Variants of a nanobody modelled against a MutT/NUDIX family protein

The target was a MutT/NUDIX family protein, or possibly one domain of it: MTSKNRAALIIIDDSKILLVHRFKNGEEYYVFPGGGIEEGESVEDAATREAKEETGLDVTISKKIWENKNNDRIEYYFLVDKFSGELATEIGGPEQKTQSADNVYRLEWVVIDKIKDLKLLPEEIKLKLLKNYQSGSLV

The starting nanobody, numbered sequentially rather than by an antibody scheme, was: QVQLQESGGGLVQPGGSLRLSCAASGDISSIRVYGWYRQSPGKQRELVATIWDDTVLNHVYSVKGRFTISRENAKNAWYLQMNSLKPEDTGVYYCHAYFRGGGQSWGQGTQVTVSS

Computed backbone of the complex, before any changes:
Amino acid sequence: MTSKNRAALIIIDDSKILLVHRFKNGEEYYVFPGGGIEEGESVEDAATREAKEETGLDVTISKKIWENKNNDRIEYYFLVDKFSGELATEIGGPEQKTQSADNVYRLEWVVIDKIKDLKLLPEEIKLKLLKNYQSGSLV
Amino acid sequence: QVQLQESGGGLVQPGGSLRLSCAASGDISSIRVYGWYRQSPGKQRELVATIWDDTVLNHVYSVKGRFTISRENAKNAWYLQMNSLKPEDTGVYYCHAYFRGGGQSWGQGTQVTVSS
Repeated sequence: MTSKNRAALIIIDDSKILLVHRFKNGEEYYVFPGGGIEEGESVEDAATREAKEETGLDVTISKKIWENKNNDRIEYYFLVDKFSGELATEIGGPEQKTQSADNVYRLEWVVIDKIKDLKLLPEEIKLKLLKNYQSGSLV
Repeated sequence: QVQLQESGGGLVQPGGSLRLSCAASGDISSIRVYGWYRQSPGKQRELVATIWDDTVLNHVYSVKGRFTISRENAKNAWYLQMNSLKPEDTGVYYCHAYFRGGGQSWGQGTQVTVSS
């Protein structure tokens, strides 16, 4: 079996996107919420499950909008159509148990116009997000 | 260079409370994550709690609801409020800072003894 592919989510509310803000090994950056796709799980099911585990939100997927190759795995990015529930104050699932003094993270709603000034990874997806948001292509 | 100094330790009866303070000096602008560790007799040092901006994480389940880490705005200090103390909380408590770009600093430790 190869390493797990990843399902990540583009969750937008008004002019803000939901991101994971991390401080790990002295580095500070943002990533999209998401996680590994399990064996026997469709990529869409993984996205919905990861949204619940990472953010506490129940989401409806609009479409797979982007893919990104990261070493030997594929990362799939899903545009969320709508969501409900309350944002978790702590990230749930296996991720919650791995936090330490040199690996902390939290959820943040970030104004999309501000992400150009942030270290948001992967950079290719950050650039796609900015371009498609400014052009009105995101729904 | 950042130096950390703990205060507020001591001897306390079971059920009592203590408030530990950590004072930081030097180039404190680089501190990103503030923490408290403890080391019980014969055991390895363990992370108790951290604070990152206003985000608090408690790392030891047995102290959840009893210990509270806090940081005052615009001050070079953070605290560990320790309530409902038990004998197993006995140990040396260290404040800790983790820096942007990596690296860390430790206090010299303050003894907390919970005994009748």

All structures and outcomes here were predicted, and no measured affinity supports them.

The first variant, N58Q in CDR2 with G103S in CDR3, came out behind the starting parent in the prediction. Neither binder position had made steady target contact, and the variant could not be placed reliably, so contacts did not explain the loss.

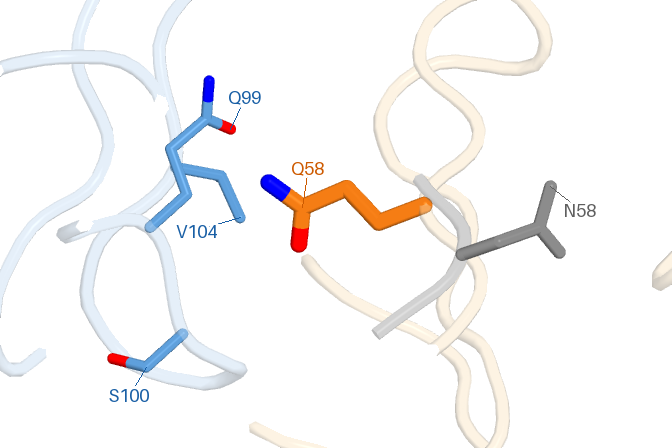
N58Q, overlaid on the parent's pose near target Gln99, Ser100 and Val104, with the old side chain gray, the new orange and target residues blue. Here and below, any dashes link polar atoms that lie close in one sampled model; the discussion ignores those that don't recur across predictions.

W52T in CDR2 with G102H in CDR3 fell far behind. Binder Trp52 had packed against target His21, Arg22, Phe23, Glu28, Val104, Tyr105 and Arg106, and hydrogen-bonded to Arg106 through backbone, whereas Gly102 only grazed target Gly26. No dependable pose emerged, plausibly because threonine could not cover the indole's broad footprint.

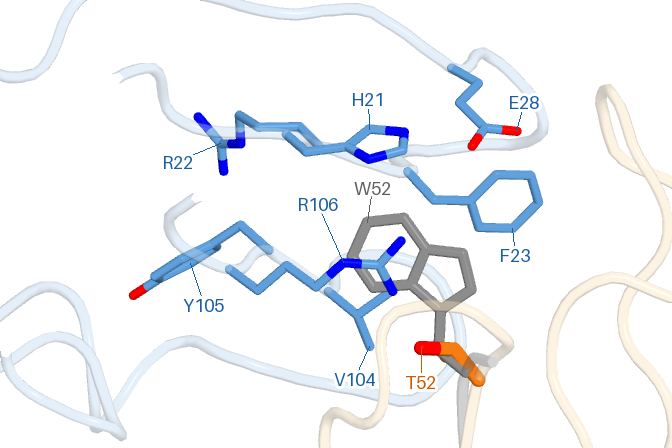
W52T, overlaid on the parent's pose, with target His21, Phe23, Tyr105 and Arg106.

Combining V56L and N58Q in CDR2 with Y98F in CDR3 put the next variant ahead in the prediction. Positions 56 and 58 made no steady contact before or after. Without its hydroxyl, the ring at 98 stayed on target Phe23 but exchanged Asp102 for Gly26 and Val104, a less polar setting that may suit phenylalanine. The pose shifted: binder Asp54 gained a salt bridge to target Arg106, and the backbones of Gly101 and Gly103 hydrogen-bonded to target Glu28 and Gly26, respectively, while Trp52 lost its bond to Arg106. No edit was isolated, and all three passed into the new parent.

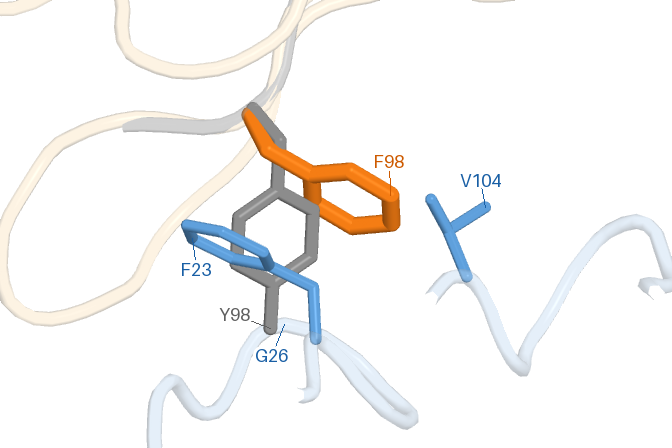
Y98F, with the old binder overlaid on the new pose, beside target Phe23, Gly26 and Val104.

R32H in CDR1 with G101A in CDR3 came out far behind, without a reliable pose. Binder Arg32 had rested on target Phe23 and formed a salt bridge with Glu28, to which the Gly101 backbone also bonded. Histidine may have fitted poorly, or alanine may have restricted the loop's backbone.

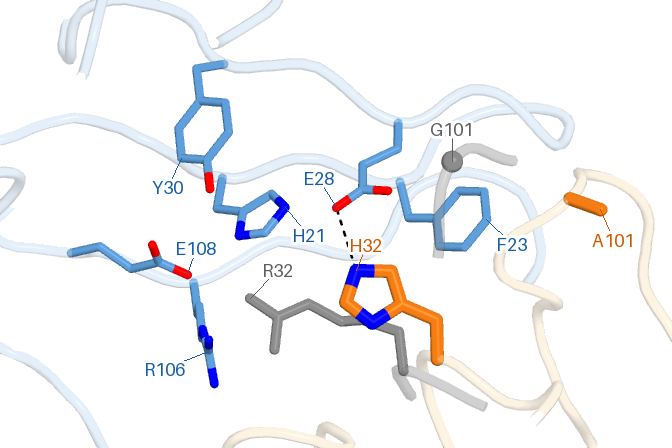
R32H and G101A, with target Phe23, Glu28 and Arg106.

The prediction placed L57F in CDR2, with F98T and G103R in CDR3, far behind the parent. Binder Leu57 had no steady contact, but the other edits removed the ring lying on target Phe23 and the glycine bonded to Gly26. Either could explain why the model found no convincing placement.

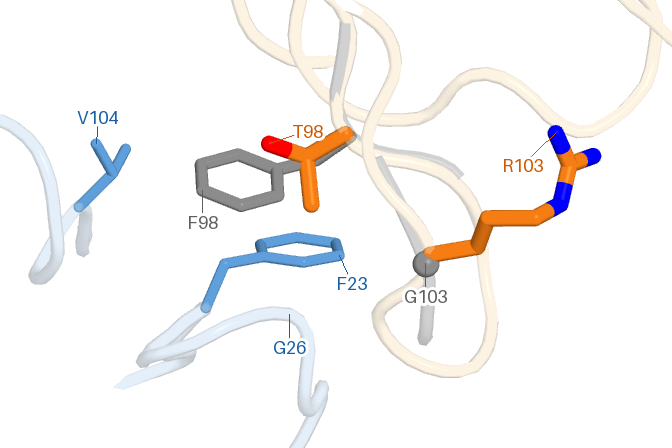
F98T and G103R, overlaid on the parent's pose, with target Phe23, Gly26 and Val104.

R32F with the CDR3 edit R100Y also finished far behind. In a shifted pose, binder Phe32 packed on target His21 and Phe23 but could not form the salt bridge to Glu28, which Tyr100, like Arg100, only brushed. Removing both positive charges beside this glutamate may have been costly.

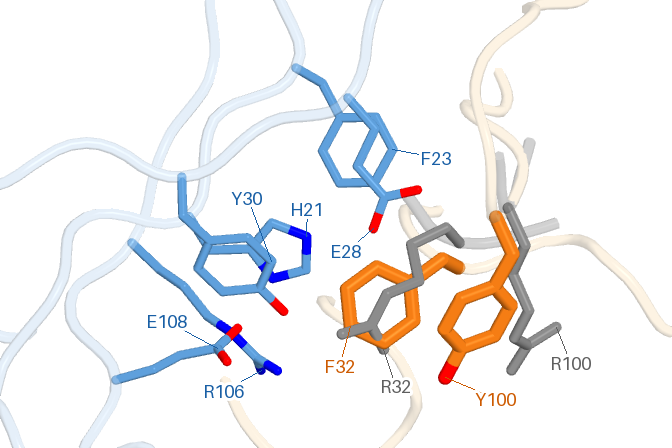
R32F and R100Y, with target His21, Phe23 and Glu28.

L57T, F98Y and G103S together came out far behind. Binder Thr57 stayed clear of the target, Tyr98 lay against target Phe23, Ala101 and Asp102, and Ser103 lost the bond to Gly26. The shifted nanobody gained packing on target Ala101 and Arg22 but gave up the Asp54 salt bridge and the Gly101 bond to Glu28, apparently a poor exchange.

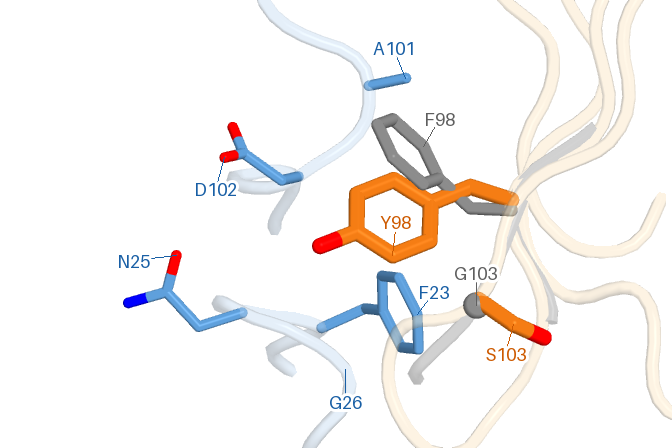
F98Y and G103S, with the old binder overlaid on the new pose, near target Phe23, Gly26, Ala101 and Asp102.

A variant carrying W52Y, D54E and G102K landed behind the parent. The pose moved, with binder Tyr52 keeping much of the tryptophan's packing and hydrogen-bonding to target His21, and Lys102 forming a salt bridge with target Glu27. However, Glu54 lost the pairing with target Arg106 despite retaining its charge, suggesting that side-chain length or pose also mattered.

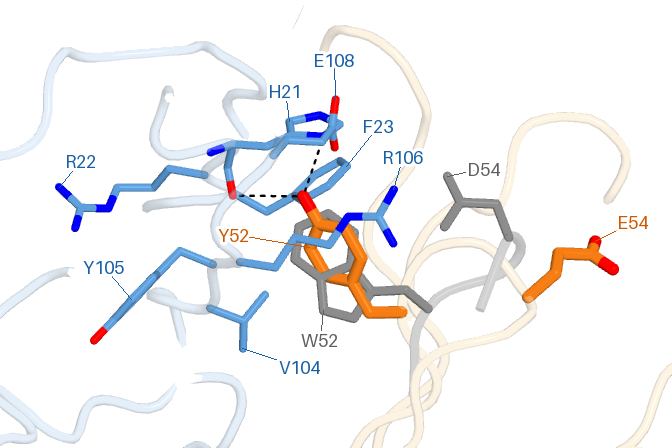
W52Y and D54E, with target His21, Phe23, Tyr105 and Arg106.

R32P with L57N came out level with the parent, which was retained. Binder Pro32 still packed on target Phe23, and Asn57 made no steady contact. The salt bridge from position 32 disappeared, but binder Arg100 formed one with target Glu28, perhaps compensating. Position 32 also no longer held a positive charge near target Arg106.

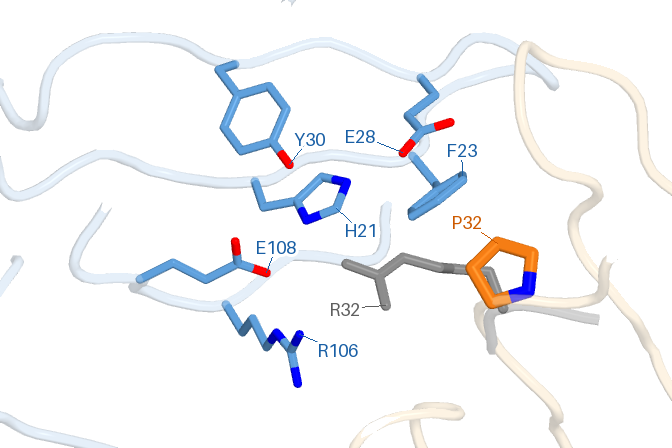
R32P, with target Phe23, Glu28 and Arg106.

With W52I and G102S, the design dropped far behind and could not be positioned with confidence. Binder Gly102 had only skimmed target Gly26 to Glu28, so losing Trp52 was the likelier cause. Isoleucine is hydrophobic, but lacks a flat face to span target His21, Phe23 and Tyr105.

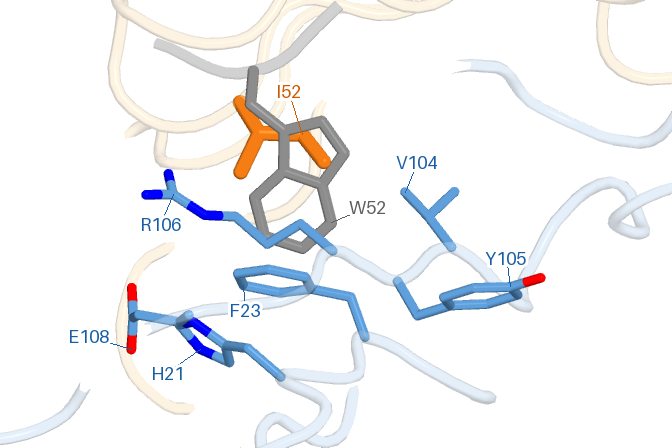
W52I, with target His21, Phe23, Tyr105 and Arg106.

V33Q in CDR1 with F98V came out far behind, again without a trustworthy pose. Both original binder residues had packed on target Phe23. Making one polar and shrinking the other probably weakened the nonpolar cover around that ring.

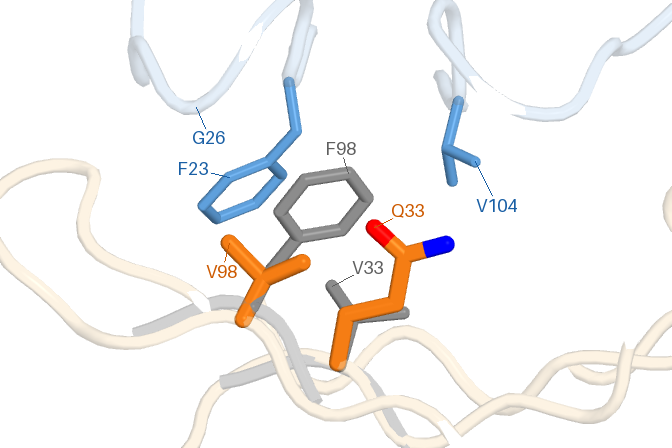
F98V and V33Q, overlaid on the parent's pose, with target Phe23, Gly26 and Val104.

F98Y with G103S, this time without L57T, came out behind. Binder Tyr98 again reached target Ala101 and Asp102, Ser103 lost the Gly26 bond, and the shifted pose lacked the Asp54 salt bridge and the Gly101 bond to Glu28. The setback was smaller than with Thr57 present, a difference not explained by any contact at 57.

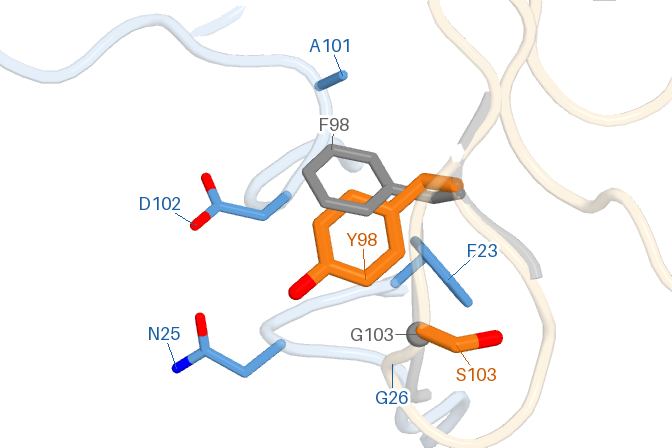
F98Y and G103S, with the old binder overlaid on the new pose, near target Phe23, Asn25, Gly26 and Asp102.

R32K with G103S moved ahead in the prediction and became the parent. Binder Lys32 kept the packing on target Phe23, losing both the Glu28 salt bridge and the potentially repulsive approach to Arg106. Ser103 only grazed target Gly26. As the pose adjusted, binder Gly101 gained a backbone-to-backbone hydrogen bond with Glu28, and framework Tyr37 met target Ser100. Serine at 103 was therefore tolerated here, which suggests that its earlier setbacks depended on the accompanying residues.

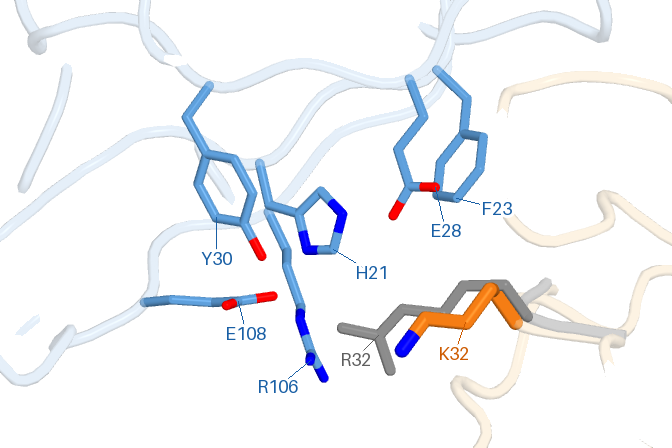
R32K, with target Phe23, Glu28 and Arg106.

The CDR2 edits T55G and L57A came out ahead as well, and both were carried forward. Binder Thr55 had only lightly contacted target Arg106, and neither new residue made steady contact. The gains appeared next door: Leu56 packed on Arg106, while Gln58 hydrogen-bonded to the backbone of target Thr89 and packed on Ile91. Smaller residues may have let CDR2 settle against the target, putting two previously idle side chains to use.

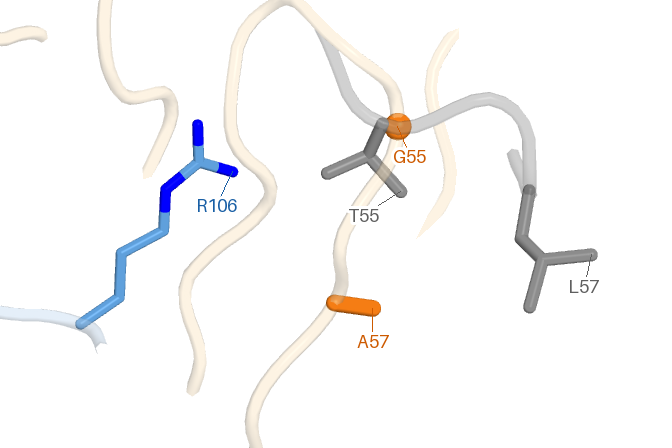
T55G and L57A, with target Arg106.

T50N with D54Y, both in CDR2, fell far behind the new parent. Binder position 50 remained in marginal contact with target Val104, while neutral Tyr54 merely brushed Arg106 and Glu108 in place of the salt bridge. The hydrogen bonds from binder Gln58 to target Thr89 and from His59 to Glu90 also vanished, suggesting a wider disturbance of CDR2.

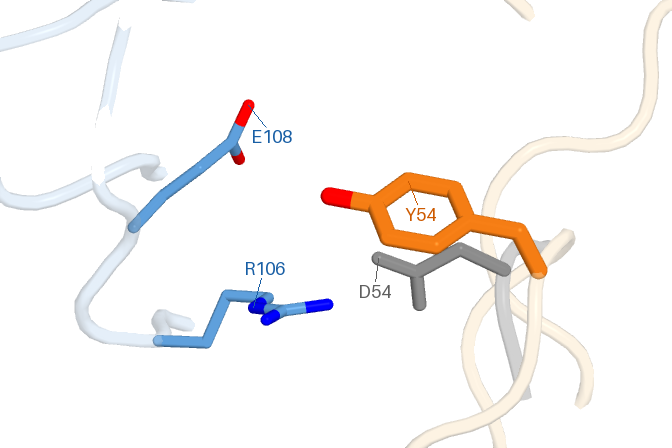
D54Y, with target Arg106 and Glu108.

W52Y, D54Q and H59M came out far behind, with no credible pose. They shrank the central aromatic, neutralized the partner of target Arg106, and replaced binder His59, which had made backbone hydrogen bonds with target Glu90 and Ile91. Their individual effects could not be separated.

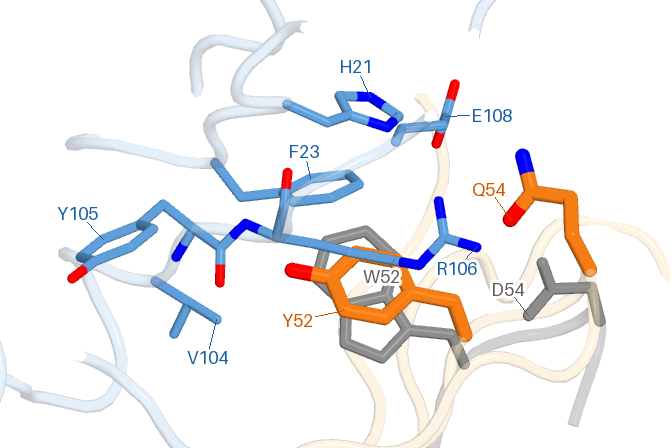
W52Y and D54Q, with target His21, Phe23, Tyr105 and Arg106.

The best design carried R32K, T55G, V56L, L57A, N58Q, Y98F and G103S. It came out far ahead of the start in the prediction, with a confidently modelled interface: QVQLQESGGGLVQPGGSLRLSCAASGDISSIKVYGWYRQSPGKQRELVATIWDDGLAQHVYSVKGRFTISRENAKNAWYLQMNSLKPEDTGVYYCHAFFRGGSQSWGQGTQVTVSS

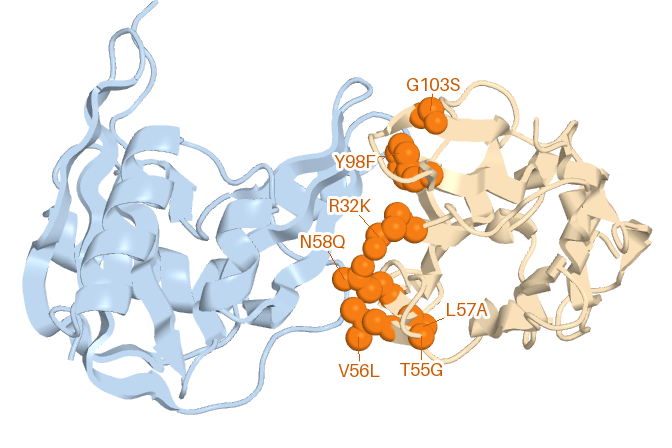
The final complex, with the target pale blue, the binder pale orange and side chains differing from the start as orange spheres.

Overall, the predictions favored nonpolar cover for the target's strand residues around Phe23, supplied by binder Trp52, Phe98, Val33 and the side chain of Lys32. Trp52 also spanned target His21, Tyr105 and Arg106. Position 32 did not need its own salt bridge, since lysine and proline were both accommodated. Target Arg106 was best matched by the short, acidic Asp54 with Leu56 packed alongside, and Glu28 by the backbone of Gly101. Small residues at binder positions 55 and 57 accompanied hydrogen bonding by Gln58 to the target's Thr89 to Ile91 loop, which His59 also engaged, while framework Leu47 and Val60 packed on Ile91.

The predictions disfavored variants with small or aliphatic residues at 52 or 98, a return to tyrosine at 98, replacement of Asp54, or loss of both positive charges at 32 and 100. Because every variant combined edits, these preferences remain inferences about individual positions.